This site on a Roadblock/LAMTOR2 domain-containing protein poses a problem of mixed chemistry. Hydrophobic side chains lie beside acidic ones and exposed loop backbone, so an antibody Fv must cover the greasy patches without stranding the polar groups. Every structure and binding outcome here is computed, not measured.

Target: MRETLIDFNDRLKRGVERVPGAVGGSLVGLDGIEIASYDTGEIDTAVMDAELASALSSALRSSNGMGAGRVQELILTSDGMTAVARTIGSEFFVCVLLRGDYSLGLARIEALRMGKEFEDSLI

Starting Fv: VH: QVQLQQSGPGLVKPSGTLSLTCAVSGASIEDYVIYSWVRQSPGRGLEWIGGIYGSGRANYSPSLKSRVTMSVDQPKNQFSLHLTSVTAADTAVYYCARSEGGFSYWGQGTLVTVSS VL: DIQLTQSPSSLSVSVGDRVTITCRASQAINKLLAWYQQKPGKAPKLLLYAVSRLASGVPSRFSGSGSGTDFTLTISSLQPEDFATYYCQHRNKYYFFGGGTKVEIK

Co-folded model of the target and the binder:
């Protein structure tokens, strides 16, 4: 495989496999369209990705209203799941979905790494 | 509504520089939105020349990269194309475009002829 | 470098016909694939993006599908305003266009 073409599904699979507690990962348009994904069979990434796109869009509007600049990262920690989303330019985000006994630090690092690789391919 | 209006000369001498400007109205040029130049000729069809973000970061078609520069003038809400060392092969209709999911907004087109 | 091959290069059809146009990529690509309609003397008009998502104001008779190397634009029942040339486009940080498919009146 040439360095100018990246298999986003495979990269997401490798990212999810590297992060303890990760159950899914996705590359998503801010319009909610899932470009690529991988999951362990525990979760429906398409549903989660659409909800995360909505939440991230709301965060982007709020940050702009506060004069805080463009949102780089959104983390939602709830009773049943934690999501780490990282923006990629104005068009996309990458996310990692976590359950159970997980490492937030490693998830954030992996989302950052994937985000940069996807940016280099798309932006 | 967002509109793109092109300006620039339609005749360029061989070995000269083709220069075009695209004025954006209805929205400000944004740091993360890509603004592109695309050309069309009977022999090559549609060909993407390059794209530039409002931040000034640019990507150029590998086949044209050595001869292409683009720039953004945010105060004037415009972006520009410069193509150097032109030949008859550069004769085409040139379009500017703005991307949202795809190229949703296009300029009116400018026929540029490279002739002595 | 990615090449997009459209087929057919042209076709002659009648109003009401179902039209299918294909776009084949030289290697497997992601879902960042768009379709454009162009009429003589006019700029291209975005029809579909992300393979199957309709652009604003585009009639539902247009649809798109595909993955990997093979992508399809379908017009379910051709209307008189649909005689035009159609282009596919893929992007990564570079943008690639297909050669076009001219849809003509029979």
């Amino acid at each position: 495989m040439r360095e100018t073409l990246i298999d986003f599904n495979d990269r997401l699979k490798r990212g999810v496999e590297r992060v303890p507690g990760a159950v899914g990962g996705s590359l998503v348009g801010l319009d909610g369209i899932e470009i690529a994904s991988y999951d362990t069979g525990e979760i429906d990434t398409a549903v989660m990705d659409a909800e995360l796109a909505s939440a991230l869009s709301s965060a982007l509007r709020s940050s702009n209203g506060m004069g805080a600049g463009r949102v780089q990262e959104l983390i939602l920690t709830s009773d049943g799941m934690t999501a780490v989303a990282r923006t990629i330019g104005s068009e996309f985000f990458v996310c990692v979905l976590l359950r159970g006994d997980y490492s937030l630090g490693l998830a954030r690092i992996e989302a950052l790494r994937m985000g940069k690789e996807f940016e280099d391919s798309l932006i | 509504q967002v509109q793109l209006q092109q300006s620039g000369p339609g005749l360029v001498k061989p070995s000269g520089t083709l220069s075009l400007t695209c004025a954006v109205s209805g929205a400000s040029i944004e740091d993360y939105v890509i603004y592109s130049w695309v050309r069309q000729s009977p022999g090559r069809g549609l060909e993407w020349i390059g794209g530039i973000y409002g931040s000034g970061r640019a990507n150029y078609s590998p086949s044209l990269k050595s001869r292409v520069t683009m720039s953004v003038d945010q105060p004037k809400n415009q972006f520009s194309l410069h193509l150097t060392s032109v030949t008859a092969a550069d004769t085409a209709v040139y379009y500017c475009a703005r991307s949202e999911g795809g190229f949703s907004y296009w300029g009116q087109g400018t026929l540029v002829t490279v002739s002595s | 470098d990615i090449q997009l091959t459209q087929s057919p290069s042209s076709l002659s059809v009648s109003v009401g016909d179902r039209v299918t146009i294909t776009c084949r990529a030289s290697q497997a690509i992601n879902k960042l694939l768009a379709w454009y309609q162009q009429k003589p003397g006019k700029a291209p008009k975005l029809l579909l993006y992300a393979v199957s998502r309709l652009a604003s104001g585009v009639p539902s008779r247009f649809s798109g599908s595909g993955s990997g190397t093979d992508f399809t634009l379908t017009i379910s029942s051709l209307q008189p305003e649909d005689f035009a040339t159609y282009y596919c486009q893929h992007r990564n940080k570079y943008y690639f266009f297909g050669g076009g498919t001219k849809v003509e009146i029979k």

Binder residues carry H: for the heavy chain or L: for the light, numbered sequentially along each; unprefixed residues belong to the target. Each design is made from, and compared with, the best so far, called the incumbent.

## Design 1

Does L:Lys93Arg, in CDR-L3, bind better or worse than the starting design?

Result: Worse, by prediction. The lysine forms a backbone-to-backbone hydrogen bond with target Ser121, while the arginine variant has no reliable pose. Arginine keeps both backbone and charge, so that contact does not explain the drop.

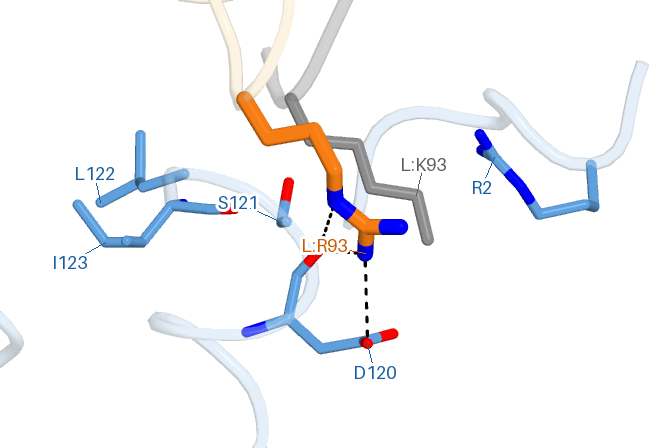
L:Lys93Arg near target Asp120, Ser121 and Ile123, with the old side chain gray, the new one orange and target residues blue. Here and below, any dashes link polar atoms that lie close in one sampled model; some don't hold up in repeat predictions, and the text doesn't count them.

## Design 2

Do H:Asn59Asp in CDR-H2 and L:Asn92Thr in CDR-L3 tighten the hold?

Result: Seemingly not; the predicted grip loosens greatly, and the pose becomes uncertain. H:Asn59 hydrogen-bonds to the backbone of target Ile123, while L:Asn92 only grazes Thr4, Ser121 and Leu122. Aspartate lacks asparagine's hydrogen-bond donor, a possible cause, but neither swap is isolated.

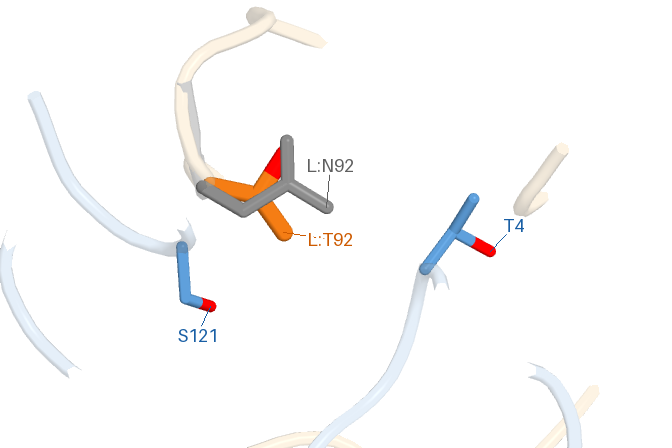
L:Asn92Thr near target Thr4 and Ser121, with the variant overlaid on the earlier pose.

## Design 3

Should we worry about H:Tyr32His in CDR-H1 together with H:Tyr53Leu in CDR-H2?

Result: No, they should enhance predicted binding, and both are carried forward. H:Tyr32 lies against target Arg70, Gly89 and Ser90, with a backbone hydrogen bond to Ser90; histidine keeps only the Gly89 contact. Leucine covers Ile123 as tyrosine did. Meanwhile H:Ile34 reaches Ile123, and H:Ser99 and the H:Gly101 backbone hydrogen-bond to Glu91. Smaller side chains may let the heavy chain settle closer, though the credit cannot be divided.

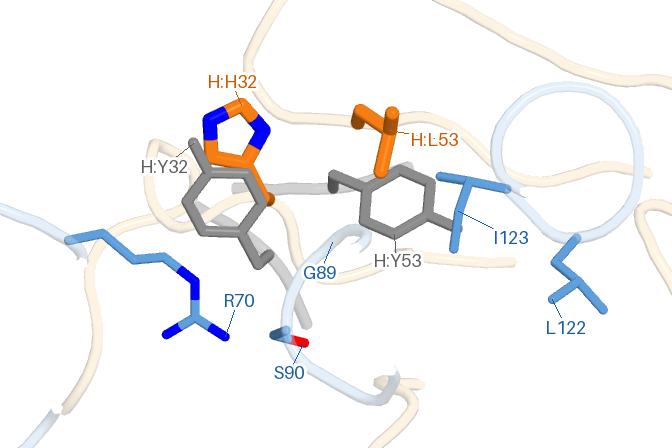
H:Tyr32His and H:Tyr53Leu with target Arg70, Gly89, Ser90 and Ile123.

## Design 4

Would you expect L:Leu32Trp, in CDR-L1, to destabilise the complex?

Result: Yes, it is likely much destabilised. Leucine rests on the hydrophobic pair of target Ile35 and Phe92. Tryptophan yields no trustworthy pose, perhaps because its broad, rigid ring fits that patch poorly.

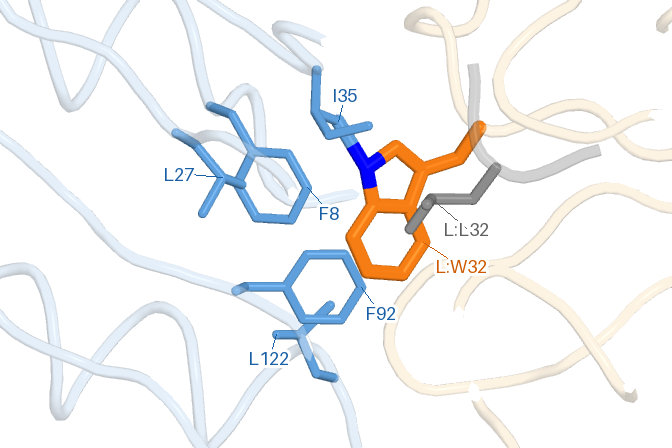
L:Leu32Trp near target Phe8, Ile35 and Phe92.

## Design 5

Is H:Arg57Ser in CDR-H2, combined with L:Lys93Arg, harmful or helpful?

Result: Very harmful, apparently, and the predicted pose is unreliable. In the incumbent, H:Arg57 makes a salt bridge with target Asp120 and a hydrogen bond to the Ile123 backbone, while L:Lys93 still bonds to Ser121. Serine lacks arginine's charge and reach, but L:Lys93Arg already fares worse alone, so serine's share is unclear.

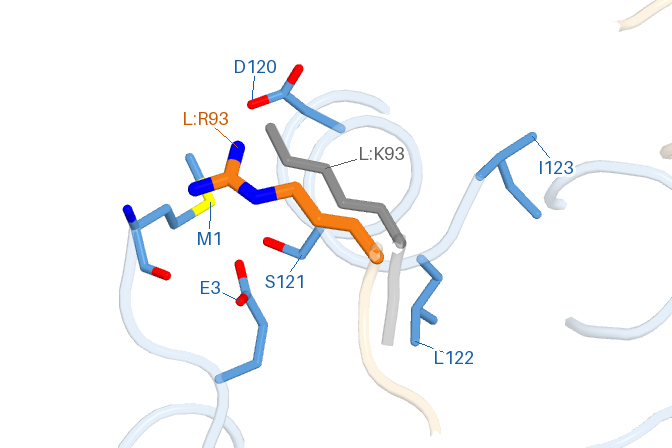
L:Lys93Arg near target Asp120, Ser121 and Ile123, with the variant overlaid on the earlier pose.

## Design 6

Does L:Leu32Met weaken binding?

Result: Yes, severely in the model, which cannot place this variant with confidence. Methionine is hydrophobic and close to leucine in size, but unbranched and more flexible. Target Ile35 and Phe92 therefore seem to need a particular shape as well as a nonpolar partner.

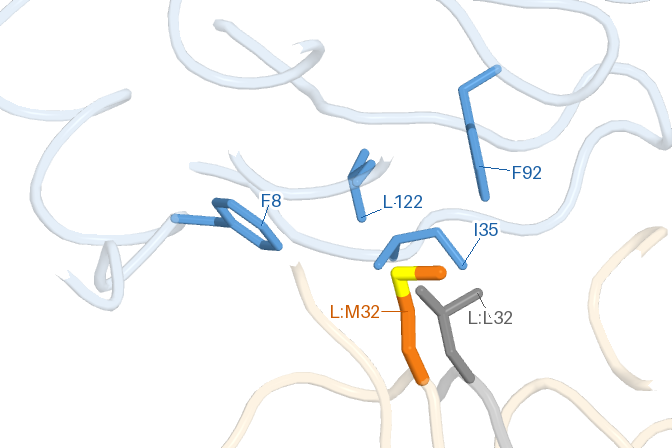
L:Leu32Met near target Ile35, Phe92 and Leu122.

## Design 7

Does L:Arg91Met, in CDR-L3, bind better or worse than the incumbent?

Result: Far worse; predicted binding drops and no dependable pose emerges. This arginine forms a salt bridge with target Glu91, leans on Phe92 and hydrogen-bonds to the Leu122 backbone. Methionine could mimic its nonpolar stem but neither polar interaction.

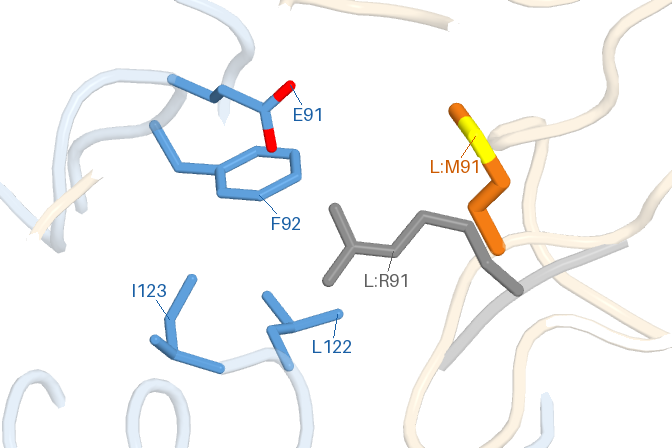
L:Arg91Met near target Glu91, Phe92 and Leu122, with the variant overlaid on the earlier pose.

## Design 8

Does L:Leu32Thr hold the target more tightly?

Result: Seemingly not; the modelled grip loosens sharply and the pose is in doubt. Short, polar threonine probably cannot cover target Ile35 and Phe92 as leucine does. With larger, similar-sized and smaller replacements all losing, leucine appears closely matched to this patch.

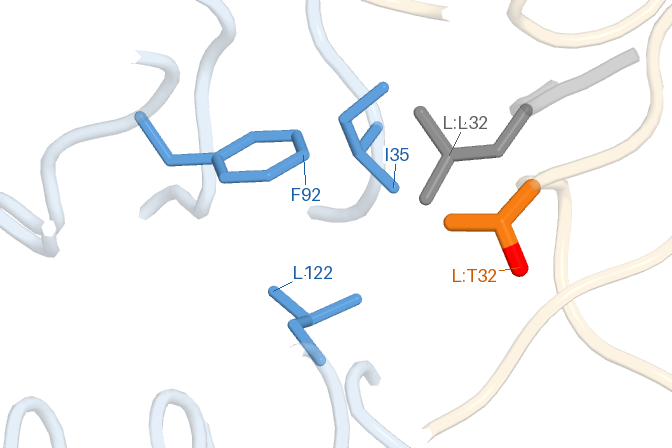
L:Leu32Thr near target Ile35, Phe92 and Leu122.

## Design 9

Might L:Arg91Glu wreck binding?

Result: Yes, binding is predicted to worsen greatly, with no convincing pose. Glutamate would replace the salt bridge to target Glu91 with repulsion, and it has no side-chain donor for the Leu122 backbone. Since neutral methionine also loses heavily, the missing arginine may be explanation enough.

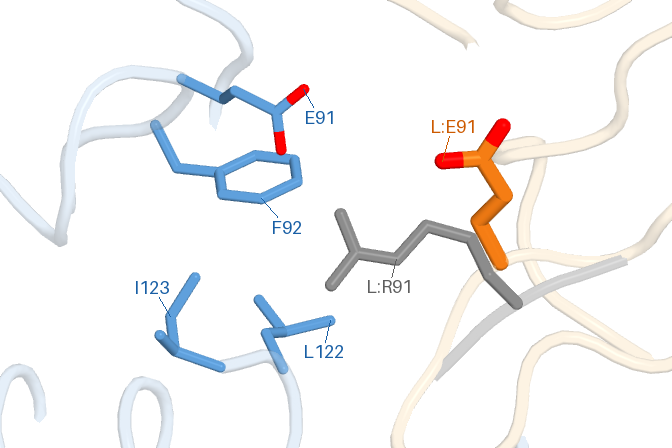
L:Arg91Glu near target Glu91, Phe92 and Leu122, with the variant overlaid on the earlier pose.

## Design 10

Would you expect H:Gly101Phe, in CDR-H3, to destabilise the complex?

Result: No, the complex is likely stabilised, and this becomes the incumbent. Glycine offers only a backbone hydrogen bond to target Glu91. Phenylalanine keeps it and lays a ring against Leu30 and Asp31, while framework residue L:Tyr49 gains contact and a hydrogen bond with Asp31. The ring plausibly fills unused space beside this target loop.

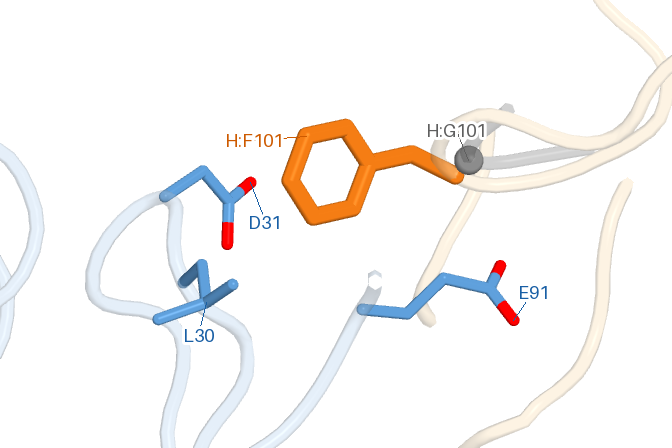
H:Gly101Phe with target Leu30, Asp31 and Glu91.

## Design 11

Is H:Phe101Tyr, combined with L:Tyr94Gly in CDR-L3, harmful or helpful?

Result: Neither, apparently; predicted binding is similar, so the incumbent stays. The new tyrosine touches target Gly29, Asp31, Glu91 and Phe92 and adds hydrogen bonds to the backbone of Leu30, Asp31 and Glu91. L:Tyr94 has no steady contact, and glycine there only brushes Ser121 and Ile123. Elsewhere, H:Arg57 gains a salt bridge with Glu119 but loses its Ile123 bond, and L:Tyr49 and L:Arg53 lose contacts with Asp31. Gains and losses may cancel.

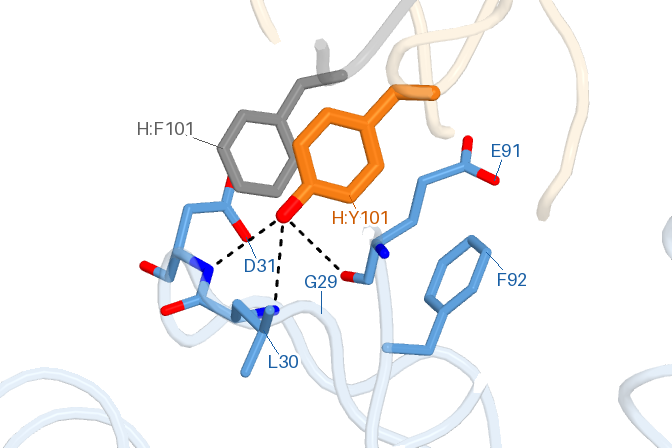
H:Phe101Tyr with target Gly29, Leu30, Asp31, Glu91 and Phe92.

## Design 12

Do H:Leu53Met and L:Arg91Lys together weaken binding?

Result: Yes, in the prediction they do. Methionine still covers target Ile123. Lysine retains the bond to the Leu122 backbone but loses the Glu91 salt bridge and the Phe92 contact. Although H:Phe101 now reaches Phe92 and H:Arg57 pairs with Glu119, L:Arg53 loses its bond to Asp31. Lysine is the likelier culprit, suggesting that charge alone is insufficient, but it is not tested separately.

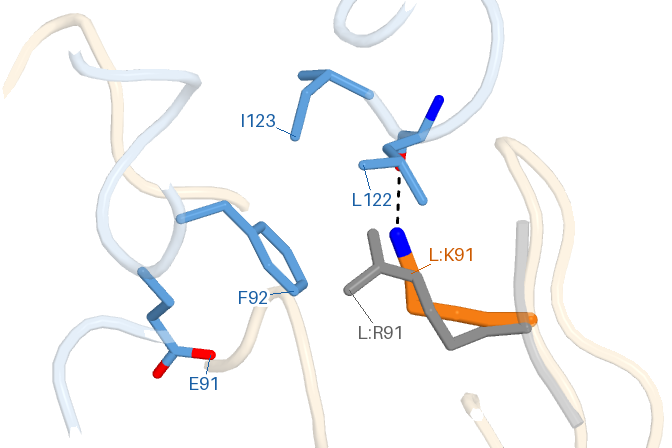
L:Arg91Lys with target Glu91, Phe92 and Leu122.

## Design 13

Does L:Arg91His bind better or worse than the incumbent?

Result: Far worse, by prediction, with no settled pose. Histidine is shorter and mostly neutral, so it probably cannot link target Glu91 to the Leu122 backbone. Every replacement tried here lacks arginine's long reach combined with a flat, charged tip bearing several donors.

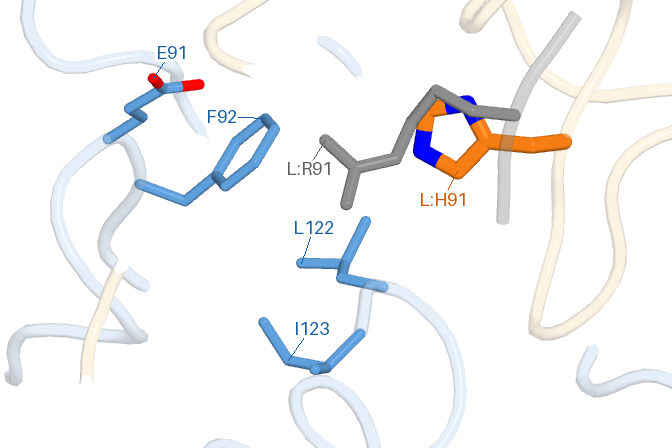
L:Arg91His near target Glu91, Phe92 and Leu122.

## Design 14

Does H:Glu100Lys, in CDR-H3, tighten the hold?

Result: Seemingly not; the predicted grip stays similar, and the swap is not kept. Reversing a charge near target Glu91 might look useful, but both side chains only skim it and no salt bridge forms. L:Tyr49 also loses its close contact with Asp31.

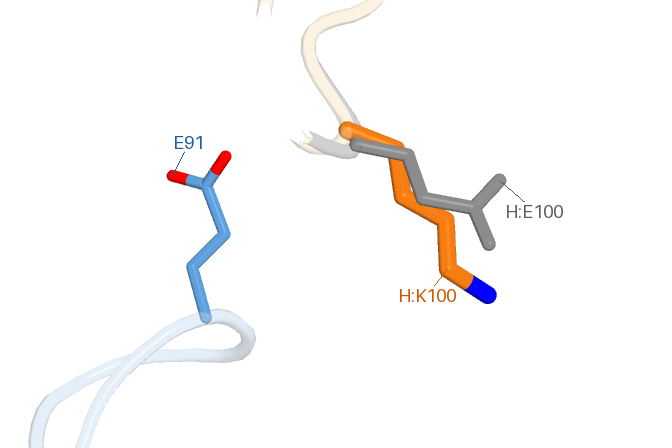
H:Glu100Lys beside target Glu91.

## Design 15

Should we worry about H:Ile34Ser, in CDR-H1?

Result: Yes, binding is predicted to worsen. Isoleucine nestles against target Ile123, whereas serine makes no lasting contact. The small polar side chain presumably leaves part of that hydrophobic residue uncovered.

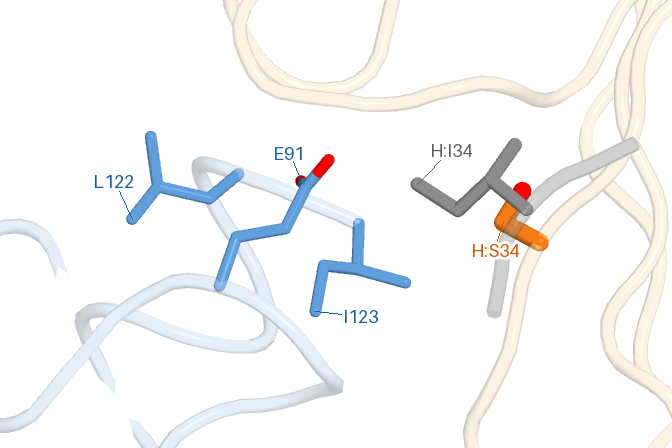
H:Ile34Ser near target Glu91, Leu122 and Ile123.

## Design 16

Would you expect H:Phe103Ala, in CDR-H3, to destabilise the complex?

Result: No, the complex is likely stabilised, and the swap is kept. Neither side chain steadily touches the target, so the effect is probably indirect, perhaps a repositioning of the loop. H:Phe101 now reaches target Ile35 and Phe92, and H:His32 gains a backbone hydrogen bond to Ser90. In exchange, L:Ala50 leaves Ile33 and L:Arg53 loses its bond to the Asp31 backbone.

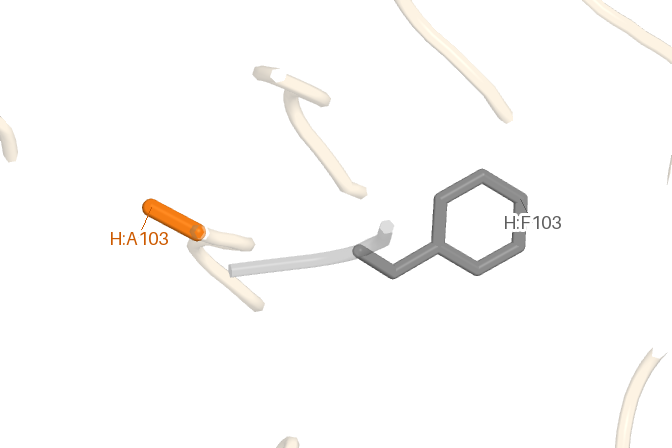
H:Phe103Ala, with the old binder overlaid on the new pose and no target residue close enough to draw.

## What the target wants

Design 16 is the best overall, carrying H:Tyr32His, H:Tyr53Leu, H:Gly101Phe and H:Phe103Ala. It is predicted to bind far better than the start, with a confidently modelled interface.

Final Fv: VH: QVQLQQSGPGLVKPSGTLSLTCAVSGASIEDHVIYSWVRQSPGRGLEWIGGILGSGRANYSPSLKSRVTMSVDQPKNQFSLHLTSVTAADTAVYYCARSEFGASYWGQGTLVTVSS VL: DIQLTQSPSSLSVSVGDRVTITCRASQAINKLLAWYQQKPGKAPKLLLYAVSRLASGVPSRFSGSGSGTDFTLTISSLQPEDFATYYCQHRNKYYFFGGGTKVEIK

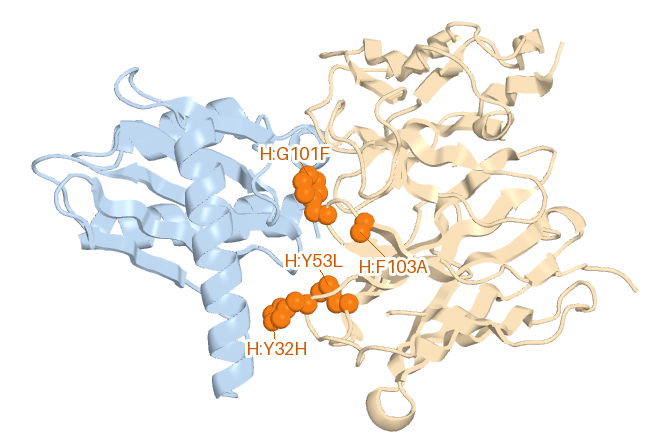
The final complex, with the target pale blue, the binder pale orange and the changed side chains as orange spheres.

The predictions favor two light-chain anchors: L:Arg91, joining target Glu91, Phe92 and the Leu122 backbone, and L:Leu32, fitted against Ile35 and Phe92. On the heavy chain, they favor an aromatic ring at H:101, reaching from Gly29 and Asp31 to Phe92, and small alanine at H:103. Target Ile123 appears to want hydrophobic cover from H:Ile34 and H:Leu53, with H:Arg57 and H:Asn59 bonding to its backbone. The support for those last three, and for H:His32 beside Gly89 and Ser90, comes only from paired swaps.

The predictions argue against replacing either anchor, even conservatively, against serine at H:34 and against arginine at L:93. They show no gain from a positive charge at H:100, where it finds no firm partner.